# Sequence changes in a three-helix minibinder against a Pseudomonas recombinase family protein

## The target and its site

The target was a recombinase family protein from Pseudomonas, and the sequence used may be one domain of it. Recombinases are enzymes that cut and rejoin DNA.

Target sequence: MRTLAYVSTNSLSTEIQRCEIAQLHNVEHWFADEALSESVSVLEQPGFMDALKFARRGDTLIVHSIQSLGKCSLELFDALKALRAKGANVISVQEGFDLSSPQAKAFLKTAGGLAQLKRIISGGQNSTAKRANH

The site was formed mainly by helical residues. One group ran from I66 to F77 and included S73, L74 and L76. The other ran from Q103 to S122 and included A106, F107, T110, A111, G113, L114, L117, K118 and I121. Loop residues Q94 to F97 lined one edge, and Q125 lay at another. The surface was therefore largely nonpolar, with a positive charge at K118 and polar groups at S73, Q103 and S122.

The structures were computed, and so was every effect on binding, which was judged from a structure prediction model's view of the interface; nothing here was measured.

## The starting binder

The binder was a minibinder of 84 residues folded as three helices.

Starting sequence: MIKLIKKFFKKVIKLIEKFIDPDISIGERKKIVREVIKIYEEFEEQEKEEEDEDAKKLLRFFIFIIRVFLEEMEEILEEEEEKA

In silico complex, binder last:
Amino acid sequence: MRTLAYVSTNSLSTEIQRCEIAQLHNVEHWFADEALSESVSVLEQPGFMDALKFARRGDTLIVHSIQSLGKCSLELFDALKALRAKGANVISVQEGFDLSSPQAKAFLKTAGGLAQLKRIISGGQNSTAKRANH
Amino acid sequence: MIKLIKKFFKKVIKLIEKFIDPDISIGERKKIVREVIKIYEEFEEQEKEEEDEDAKKLLRFFIFIIRVFLEEMEEILEEEEEKA
Repeated sequence: MRTLAYVSTNSLSTEIQRCEIAQLHNVEHWFADEALSESVSVLEQPGFMDALKFARRGDTLIVHSIQSLGKCSLELFDALKALRAKGANVISVQEGFDLSSPQAKAFLKTAGGLAQLKRIISGGQNSTAKRANH
Repeated sequence: MIKLIKKFFKKVIKLIEKFIDPDISIGERKKIVREVIKIYEEFEEQEKEEEDEDAKKLLRFFIFIIRVFLEEMEEILEEEEEKA
């Protein structure tokens, strides 16, 4: 349906990212952010949020690298879930990532499972410790 | 080559699925992390030598994903050790 692209400043300039994406895809709408501090999630970036709000079912978002969407599994998971909830696909140029692939499904399930285990060890043990004191 | 790379990535996913079981021991989790690290290091070495650009891209994706998972698994293991 529509091809969108998102770029943000990193070790590779956004101009190079745009050029490399445009060589492979006919992008209809471009979204961009300046790199912010490490503590800022992509879901707090105005350019990405504009892309997310603009996206609809059948759209494809092109990124240069999946690292543009997050630095840790939780950030990546949240960004990819938000795009999937819109019905959008995600493709990365560098890694050949494809959100519709079995590998992306495995990643999302695994990331969710790790997040759940972390909660059990941290939060569930608080509940268990309350019972163990009795 | 690509089929082999995907096979080893599926092995990593199965290992992490075992890691996620809340009932396994800290010792079993440590063993799983060592196995995942071994595959990660093999992918890093292979990516450096790989000439097929499609295979190289797939290795970069898997290397990134596994590194992210290892950082999370190591954090979980450290927290579990502190509470054991």

Helix 1 of the binder placed F9 against target Q103, I13 against A106, I16 against T110 and L114, and F19 and I20 around L114. From helix 2, R29 lay on L117. Helix 3 supplied most of the interface. Its F61, F64, I65 and F69 covered nonpolar parts of the target, while E72, E75, E79 and K83 made polar contacts around S73, K118, I121 and S122. This sequence was the first current lead, and each design below was compared with the lead of its moment.

## F9L, F19L and L58V

Three replacements were made together. On helix 1 of the binder, F9 had packed on target Q103 and F19 on L114 and L117. L58, on helix 3, had no steady contact with the target. Relative to the current lead, predicted engagement of the target was greatly reduced, and the lead was kept. The modelled complex was too uncertain for new contacts to be read. Leucine is smaller than phenylalanine and lacks its aromatic ring, so lost coverage at positions 9 and 19 may have contributed, but the three effects cannot be separated.

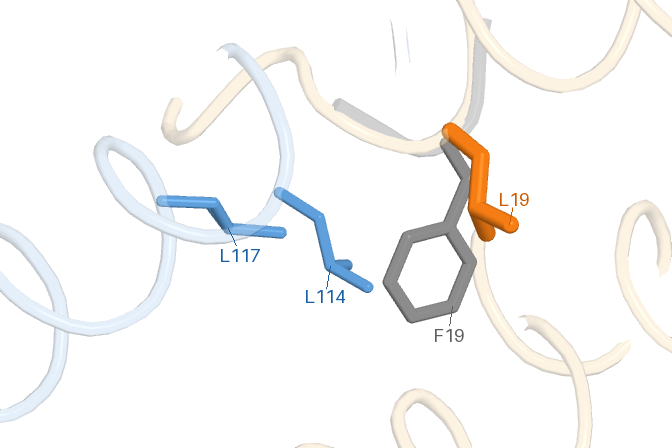
Close-up of F19L, with the old side chain in gray, the new one in orange and target residues L114 and L117 in blue. Here and below, any dashes link polar atoms that lie close in one sampled model; only those that persist from model to model count as bonds in the text.

## F64A, E75P and K83R

All three replacements were on helix 3 of the binder. F64 had packed on target I66, Q67 and L76, E75 had formed a salt bridge with K118, and K83 had hydrogen-bonded to the backbone of I121 while touching Q125. It would seem from the prediction that this combination left affinity for the target lower, so the lead stayed. A64 kept only slight contact with I66 and E95, P75 had no steady contact, and R83 retained the bond to I121. The likely cost was the loss of nonpolar bulk at 64 and of charge at 75, in unknown proportion.

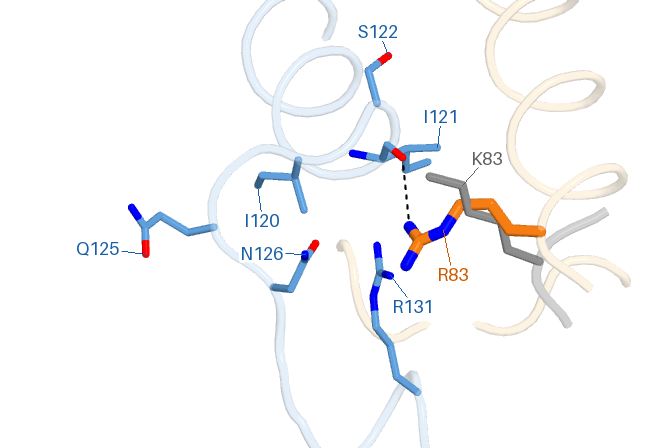
Close-up of K83R, with target residues including I121, S122 and Q125.

## I16H, F61L, E72Y and K83L

I16, on helix 1 of the binder, had packed on target T110 and L114. On helix 3, F61 had lain against I66, E95 and F97; E72 had bonded to S73, formed a salt bridge with K118 and touched L114; and K83 had bonded to the backbone of I121. As for how this design fared, it was predicted to bind the target much worse, and it was not carried forward. No trustworthy contacts could be assigned. Polar histidine is a doubtful match for L114, though any of the four replacements could have been responsible.

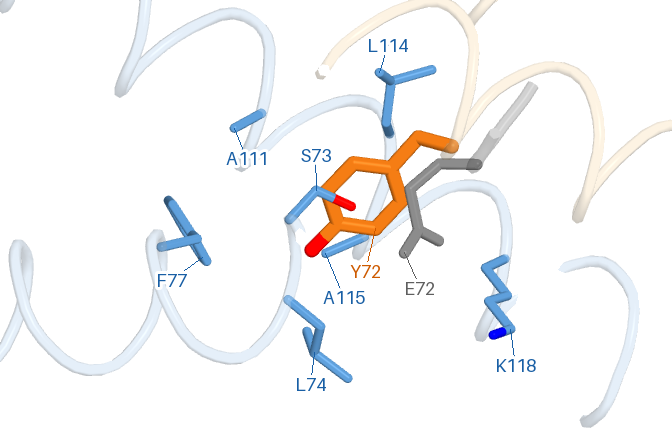
Close-up of E72Y, with target residues including S73, L114 and K118.

## E72V

This design tested one replacement. E72 of the binder had combined a hydrogen bond to target S73, a salt bridge with K118 and packing on L114. The E72V variant was predicted to associate with the target about as readily as the current lead, which was retained. V72 kept the packing on L114 but made neither polar contact. The nonpolar match between valine and leucine may have offset the lost polar interactions.

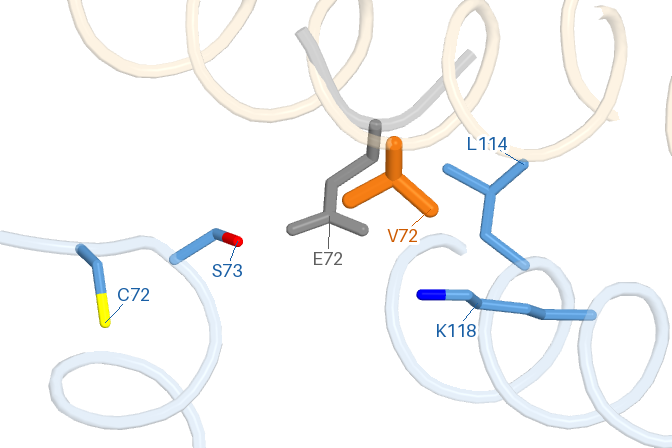
Close-up of E72V, with target residues C72, S73, L114 and K118.

## E72Y

The same glutamate, with its contacts to target S73, L114 and K118, was next replaced by tyrosine alone. What E72Y did to this binder, by prediction, was keep its affinity essentially unchanged, and the lead was not replaced. Y72 packed on S73, L114 and A115, without the hydrogen bond or the salt bridge. The larger aromatic surface plausibly compensated for the missing charge, as valine's nonpolar surface may have done.

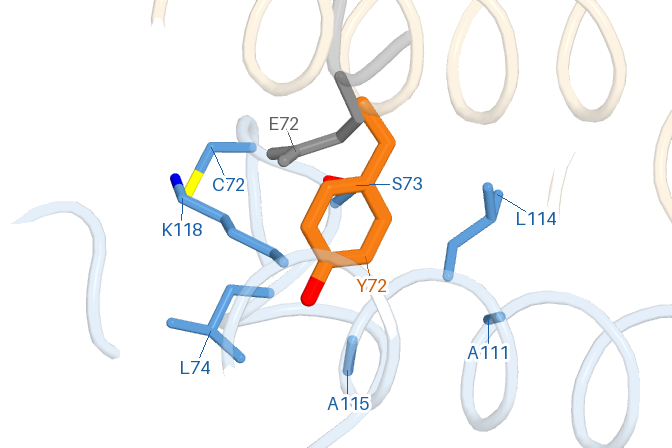
Close-up of E72Y, with target residues including S73, L114, A115 and K118.

## K57W, F62Y, V68E and E79S

Four positions on helix 3 of the binder changed. K57 had made only slight contact with target V93, Q94 and E95. F62 had packed on Q103, V68 on S73, and E79 on I121 and S122, with a hydrogen bond to S122. Computed target engagement was much reduced relative to the current lead, which remained in place. The model gave no reliable placement of the new side chains. The result therefore shows that the combination was unfavorable without identifying the replacement at fault.

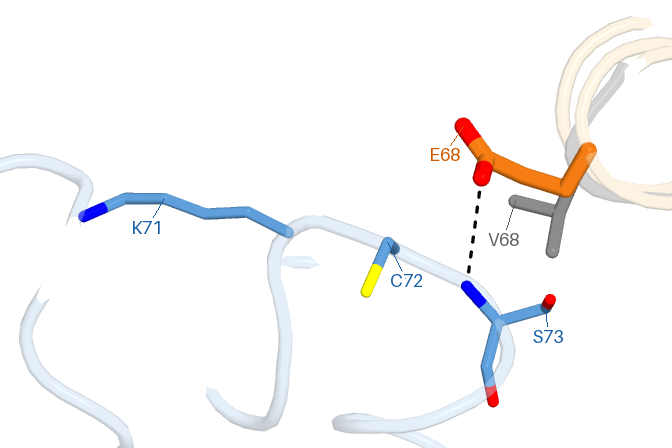
Close-up of V68E, with target residues K71, C72 and S73.

## F19L, R29F, R67Y and E79Y

In the binder, F19 had packed on target L114 and L117, R29 on L117, and E79 on I121 and S122, the last also through a hydrogen bond. R67 had no steady contact. It would seem, on the model's evidence, that the four replacements left affinity far lower, and the lead was unchanged. The predicted complex was again too poorly defined to show new contacts. Losing aromatic bulk at 19 is one possible cause, since F19L had also been part of the first design, but neither design isolated it.

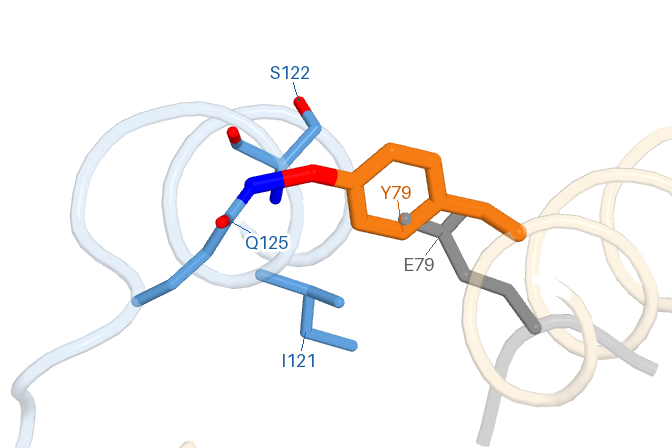
Close-up of E79Y, with target residues I121, S122 and Q125.

## I65F, E72A and I76M

I65 of the binder had packed on target F107, E72 had made its polar contacts to S73 and K118, and I76 had packed on L117 and K118. The model's verdict on this design was that it would bind the target worse, so it was set aside. F65 reached F97 and Q103 as well as F107, and M76 added L114, but A72 made only slight contact with S73 and L114. Alanine supplies neither glutamate's charge nor much nonpolar surface, which may explain the loss, although the other two replacements were not tested separately.

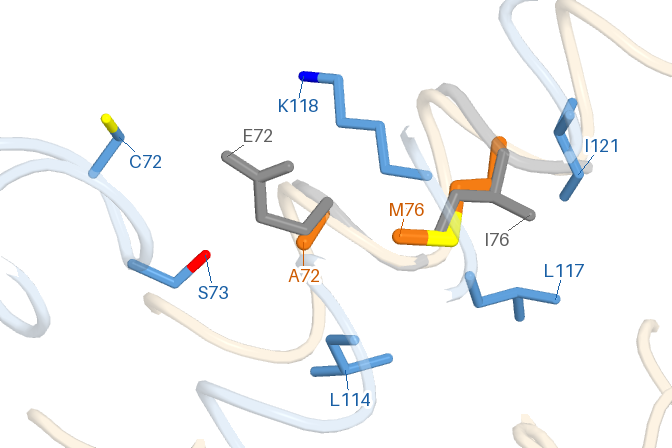
Close-up of I76M and E72A, with target residues including S73, L114, L117 and K118.

## K7R, V68F, E72V and E80L

K7 of the binder had no steady contact. V68 had packed on target S73, E72 had bridged S73 and K118 while touching L114, and E80 had packed on I121. This design was expected to associate about as readily as the current lead, which was kept. F68 packed on S73 and its backbone hydrogen-bonded to the same residue. V72 packed on L74 and L114, and L80 stayed on I121. Nonpolar side chains were evidently tolerated here as a group, perhaps because L74, L114 and I121 are themselves nonpolar.

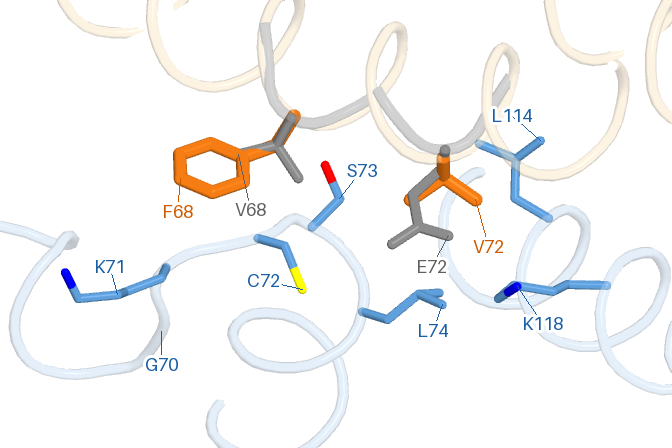
Close-up of V68F and E72V, with target residues including S73, L74, L114 and K118.

## R29K

A single replacement was made on helix 2 of the binder, where R29 had packed on target L117. What it did to the binder, according to the model, was lower its affinity, and the arginine was retained. K29 made no steady contact with the target. Both side chains are positively charged, so charge alone does not account for the difference. The lost contact with L117 is the likelier explanation.

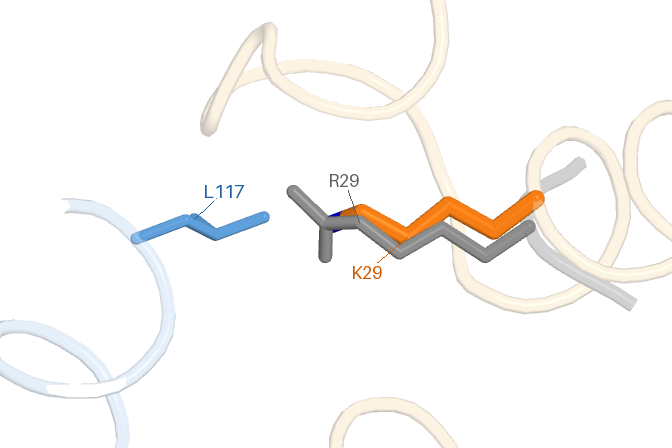
Close-up of R29K, with target residue L117.

## E44K, V68A, F69L and E71D

E44, on helix 2 of the binder, and E71, on helix 3, had no steady contact with the target. V68 had packed on S73, and F69 on F107, T110, A111 and L114. Relative to the current lead, predicted engagement of the target was improved, and this design became the new lead with all four replacements. A68 still packed on S73, L69 kept F107, A111 and L114, and I13 gained T110. Smaller nonpolar side chains at 68 and 69 evidently suited this surface in combination, but the gain cannot be assigned to either.

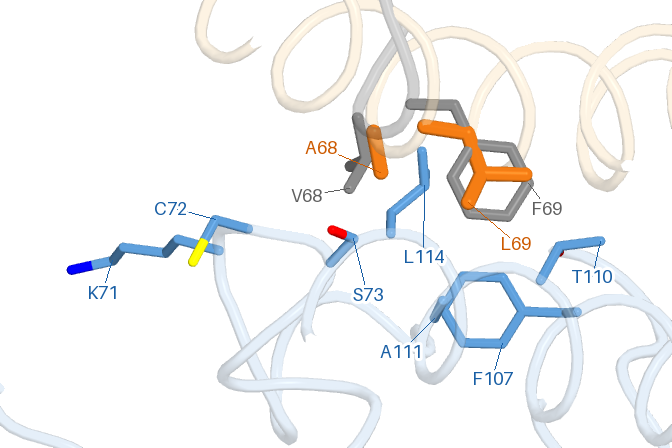
Close-up of F69L and V68A, with target residues including S73, F107, T110, A111 and L114.

## I16V, I65M and K83R

In the new lead, I16 of the binder packed on target T110 and L114, I65 on F107, and K83 hydrogen-bonded to the backbone of I121 and S122. It would seem from the computed interface that these replacements left affinity about where it was, and the lead did not change. V16 kept both contacts, M65 extended to F97 and Q103, and R83 kept the bond to I121 but not the one to S122. Salt bridges from E17 to K109 and from E72 to K118 were lost. Added nonpolar contact may have balanced those losses.

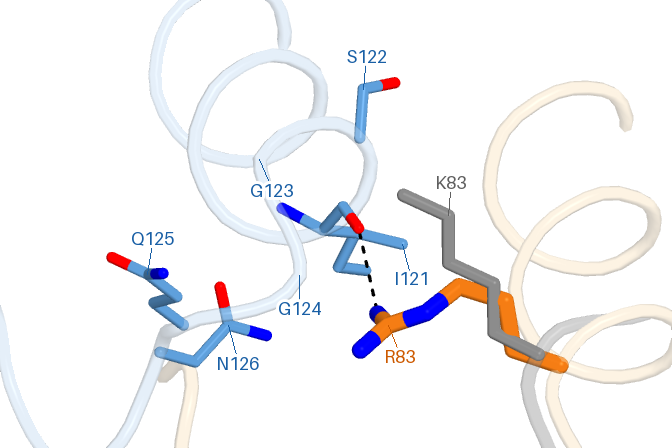
Close-up of K83R, with target residues including I121, S122 and Q125.

## F61W

F61 of the binder packed on target E95, F97 and Q103 in the current lead, and it was replaced alone. In short, the F61W design was predicted to bind the target about the same, and phenylalanine was kept. W61 held those three contacts and added I66 and A104, while the salt bridge between binder E17 and target K109 disappeared. The larger aromatic ring touched more of the target, yet the wider contact brought no predicted benefit.

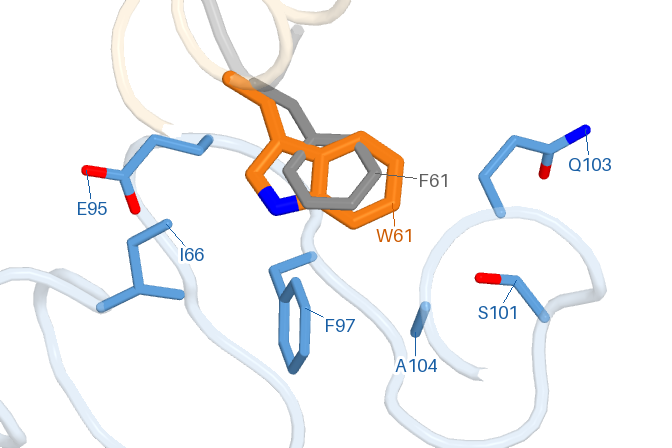
Close-up of F61W, with target residues including I66, E95, F97, Q103 and A104.

## K6R, I16L, R60M and E79Q

K6 of the binder grazed target Q103, and R60 grazed Q94. I16 packed on T110 and L114, while E79 packed on I121 and S122 and hydrogen-bonded to S122. This design was predicted to associate less readily than the current lead, which was retained. The contacts at 6, 16 and 60 were unchanged. Q79 packed on K118 instead, losing S122 and I121. Glutamine is similar in size to glutamate but uncharged, so the change at 79 is a plausible, though unisolated, source of the loss.

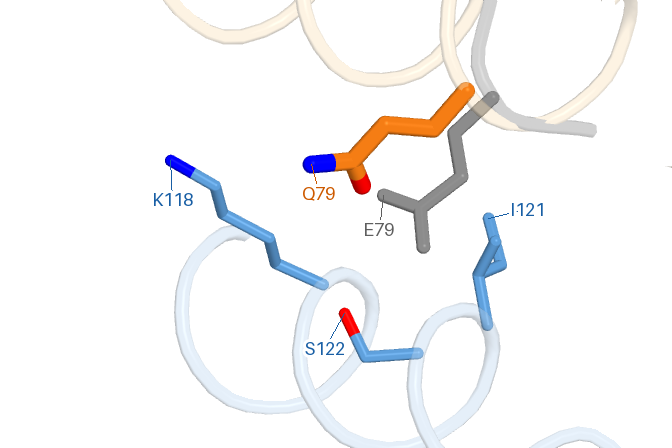
Close-up of E79Q, with target residues K118, I121 and S122.

## F61S, I65M and L77I

F61 of the binder packed on target E95, F97 and Q103, and I65 on F107. L77 had no steady contact. What this trio did, by prediction, was raise the binder's affinity, and the design became the new lead with all three replacements. S61 was held by a hydrogen bond between its backbone and that of E95. M65 packed on F97 and Q103 as well as F107, and A68 gained F77 and F107. Methionine's long nonpolar side chain may have covered part of the surface that F61 gave up, but the individual effects remain unresolved.

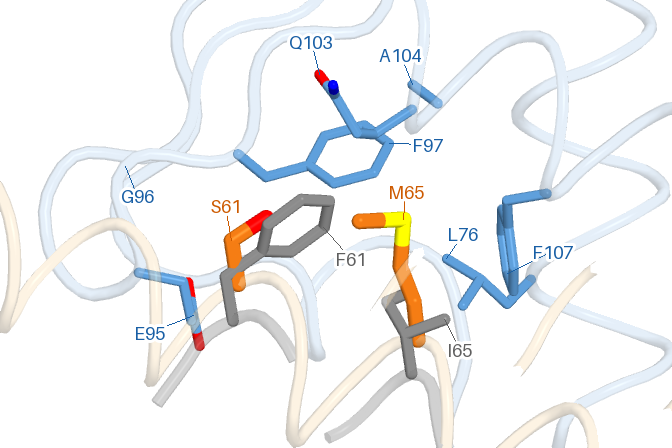
Close-up of F61S and I65M, with target residues including E95, F97, Q103 and F107.

## K83N

In the updated lead, K83 of the binder packed on target I121 and S122 and hydrogen-bonded to the backbone of S122. It was replaced alone. Modelled target engagement was comparable to that of the current lead, so lysine stayed. N83 made only slight contact with I121. The shorter, uncharged side chain gave up most of the local contact at little predicted cost, which suggests that this end of helix 3 contributed little.

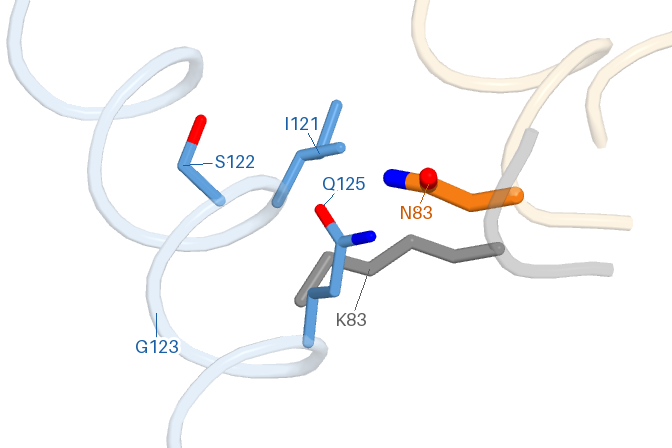
Close-up of K83N, with target residues I121, S122, G123 and Q125.

## S61L, F64K, L69I and E79R

S61 of the binder shared a backbone hydrogen bond with target E95. F64 packed on I66, Q67 and L76, L69 on F107, T110, A111 and L114, and E79 bonded to S122. It would seem, again by prediction, that the four replacements left affinity much lower, and the lead was kept. Their new contacts could not be determined with confidence. Lysine at 64 would put a charge where a nonpolar ring had faced I66 and L76, one reasonable explanation among several.

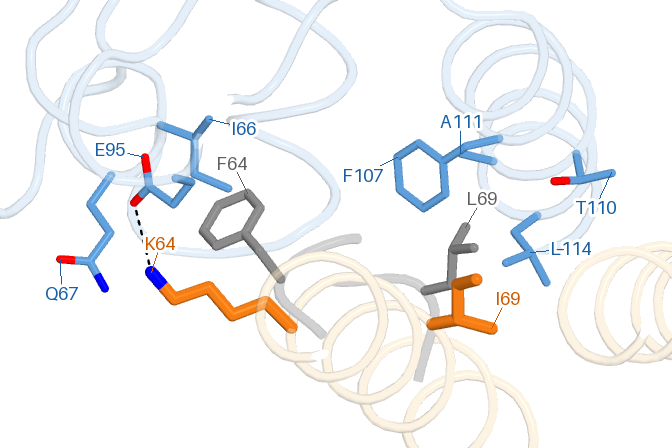
Close-up of L69I and F64K, with target residues including I66, F107, T110, A111 and L114.

## M73K, E75A and E80D

M73 of the binder packed on target L114, E75 formed a salt bridge with K118, and E80 packed on I121. The outcome for this design was a prediction of much worse binding, and the lead again stood. K73 still touched L114, but A75 and D80 made only slight contact with K118 and I121. Loss of the negative charge opposite K118 probably contributed, although the replacements at 73 and 80 may have mattered as much.

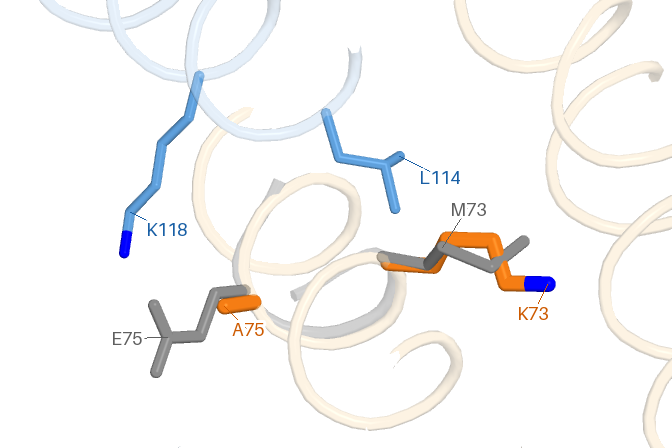
Close-up of M73K and E75A, with target residues L114 and K118.

## E72V in the updated lead

The valine replacement was made again, now alone in the lead carrying S61, M65, A68 and L69. Here E72 of the binder hydrogen-bonded to target S73 and packed on S73, F77 and L114, with no salt bridge to K118. The variant was predicted to associate with the target more readily than the current lead, and it became the new lead. V72 packed on L74, F77 and L114. With no salt bridge to give up, the nonpolar match may have counted for more than it had in the starting binder.

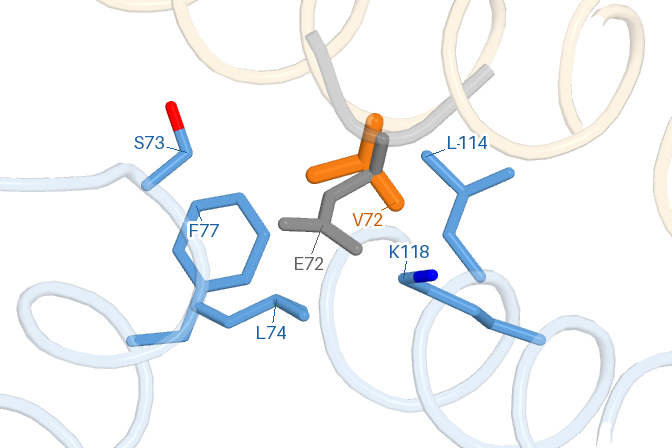
Close-up of E72V, with target residues S73, L74, F77, L114 and K118.

## The final design

This last lead was the best design overall, and its predicted binding was far better than that of the starting binder. It carried E44K, F61S, I65M, V68A, F69L, E71D, E72V and L77I.

Final sequence: MIKLIKKFFKKVIKLIEKFIDPDISIGERKKIVREVIKIYEEFKEQEKEEEDEDAKKLLRSFIFMIRALLDVMEEIIEEEEEKA

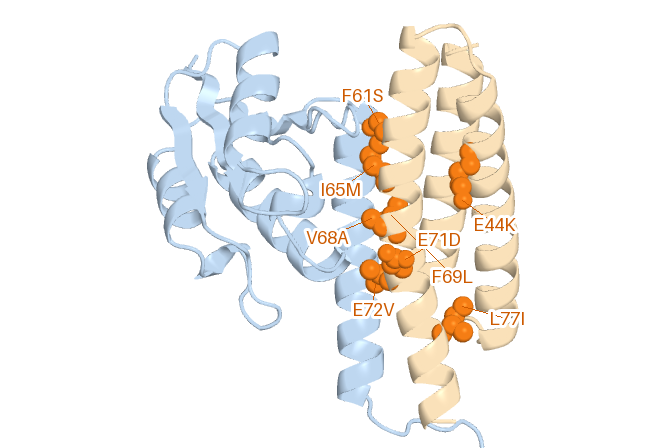
The whole final complex, with the target in pale blue, the binder in pale orange and the side chains that differ from the start as orange spheres.

## What this target wants from a binder

The predictions favor a helix 3 that lays a nonpolar strip along the target. Binder positions 65, 68, 69 and 72 carry its center, facing F77, F107, A111 and L114. The best design used methionine, alanine, leucine and valine there. Valine at 72 has the clearest support, because it was tested alone, but its benefit depended on the surrounding sequence: it was neutral in the starting binder and helpful later. The other three arrived in combinations.

A large aromatic at binder position 61 appears unnecessary. Tryptophan gave no predicted gain, and serine was part of an improved design. Phenylalanine at 64 is worth keeping, since both designs that replaced it were predicted to be worse, though never with that change alone.

Around target K118 and S122, the predictions favor acidic side chains at binder positions 75 and 79. Every design that altered either one lost predicted affinity, always alongside other replacements. At 72, by contrast, the acid was dispensable.

On helix 1, the predictions favor phenylalanine at 19 and a branched nonpolar residue at 16, where valine was tolerated within a neutral combination. The case for F19 rests on two multiple-replacement designs. On helix 2, arginine at 29 has direct support, since lysine alone was predicted to weaken binding. Position 83 is permissive: asparagine alone made little difference.

The changes to avoid, on this evidence, are lysine for R29 and, more tentatively, charged or very small side chains at 64 and loss of the acids at 75 and 79. More contact was not a reliable guide by itself, as tryptophan at 61 showed.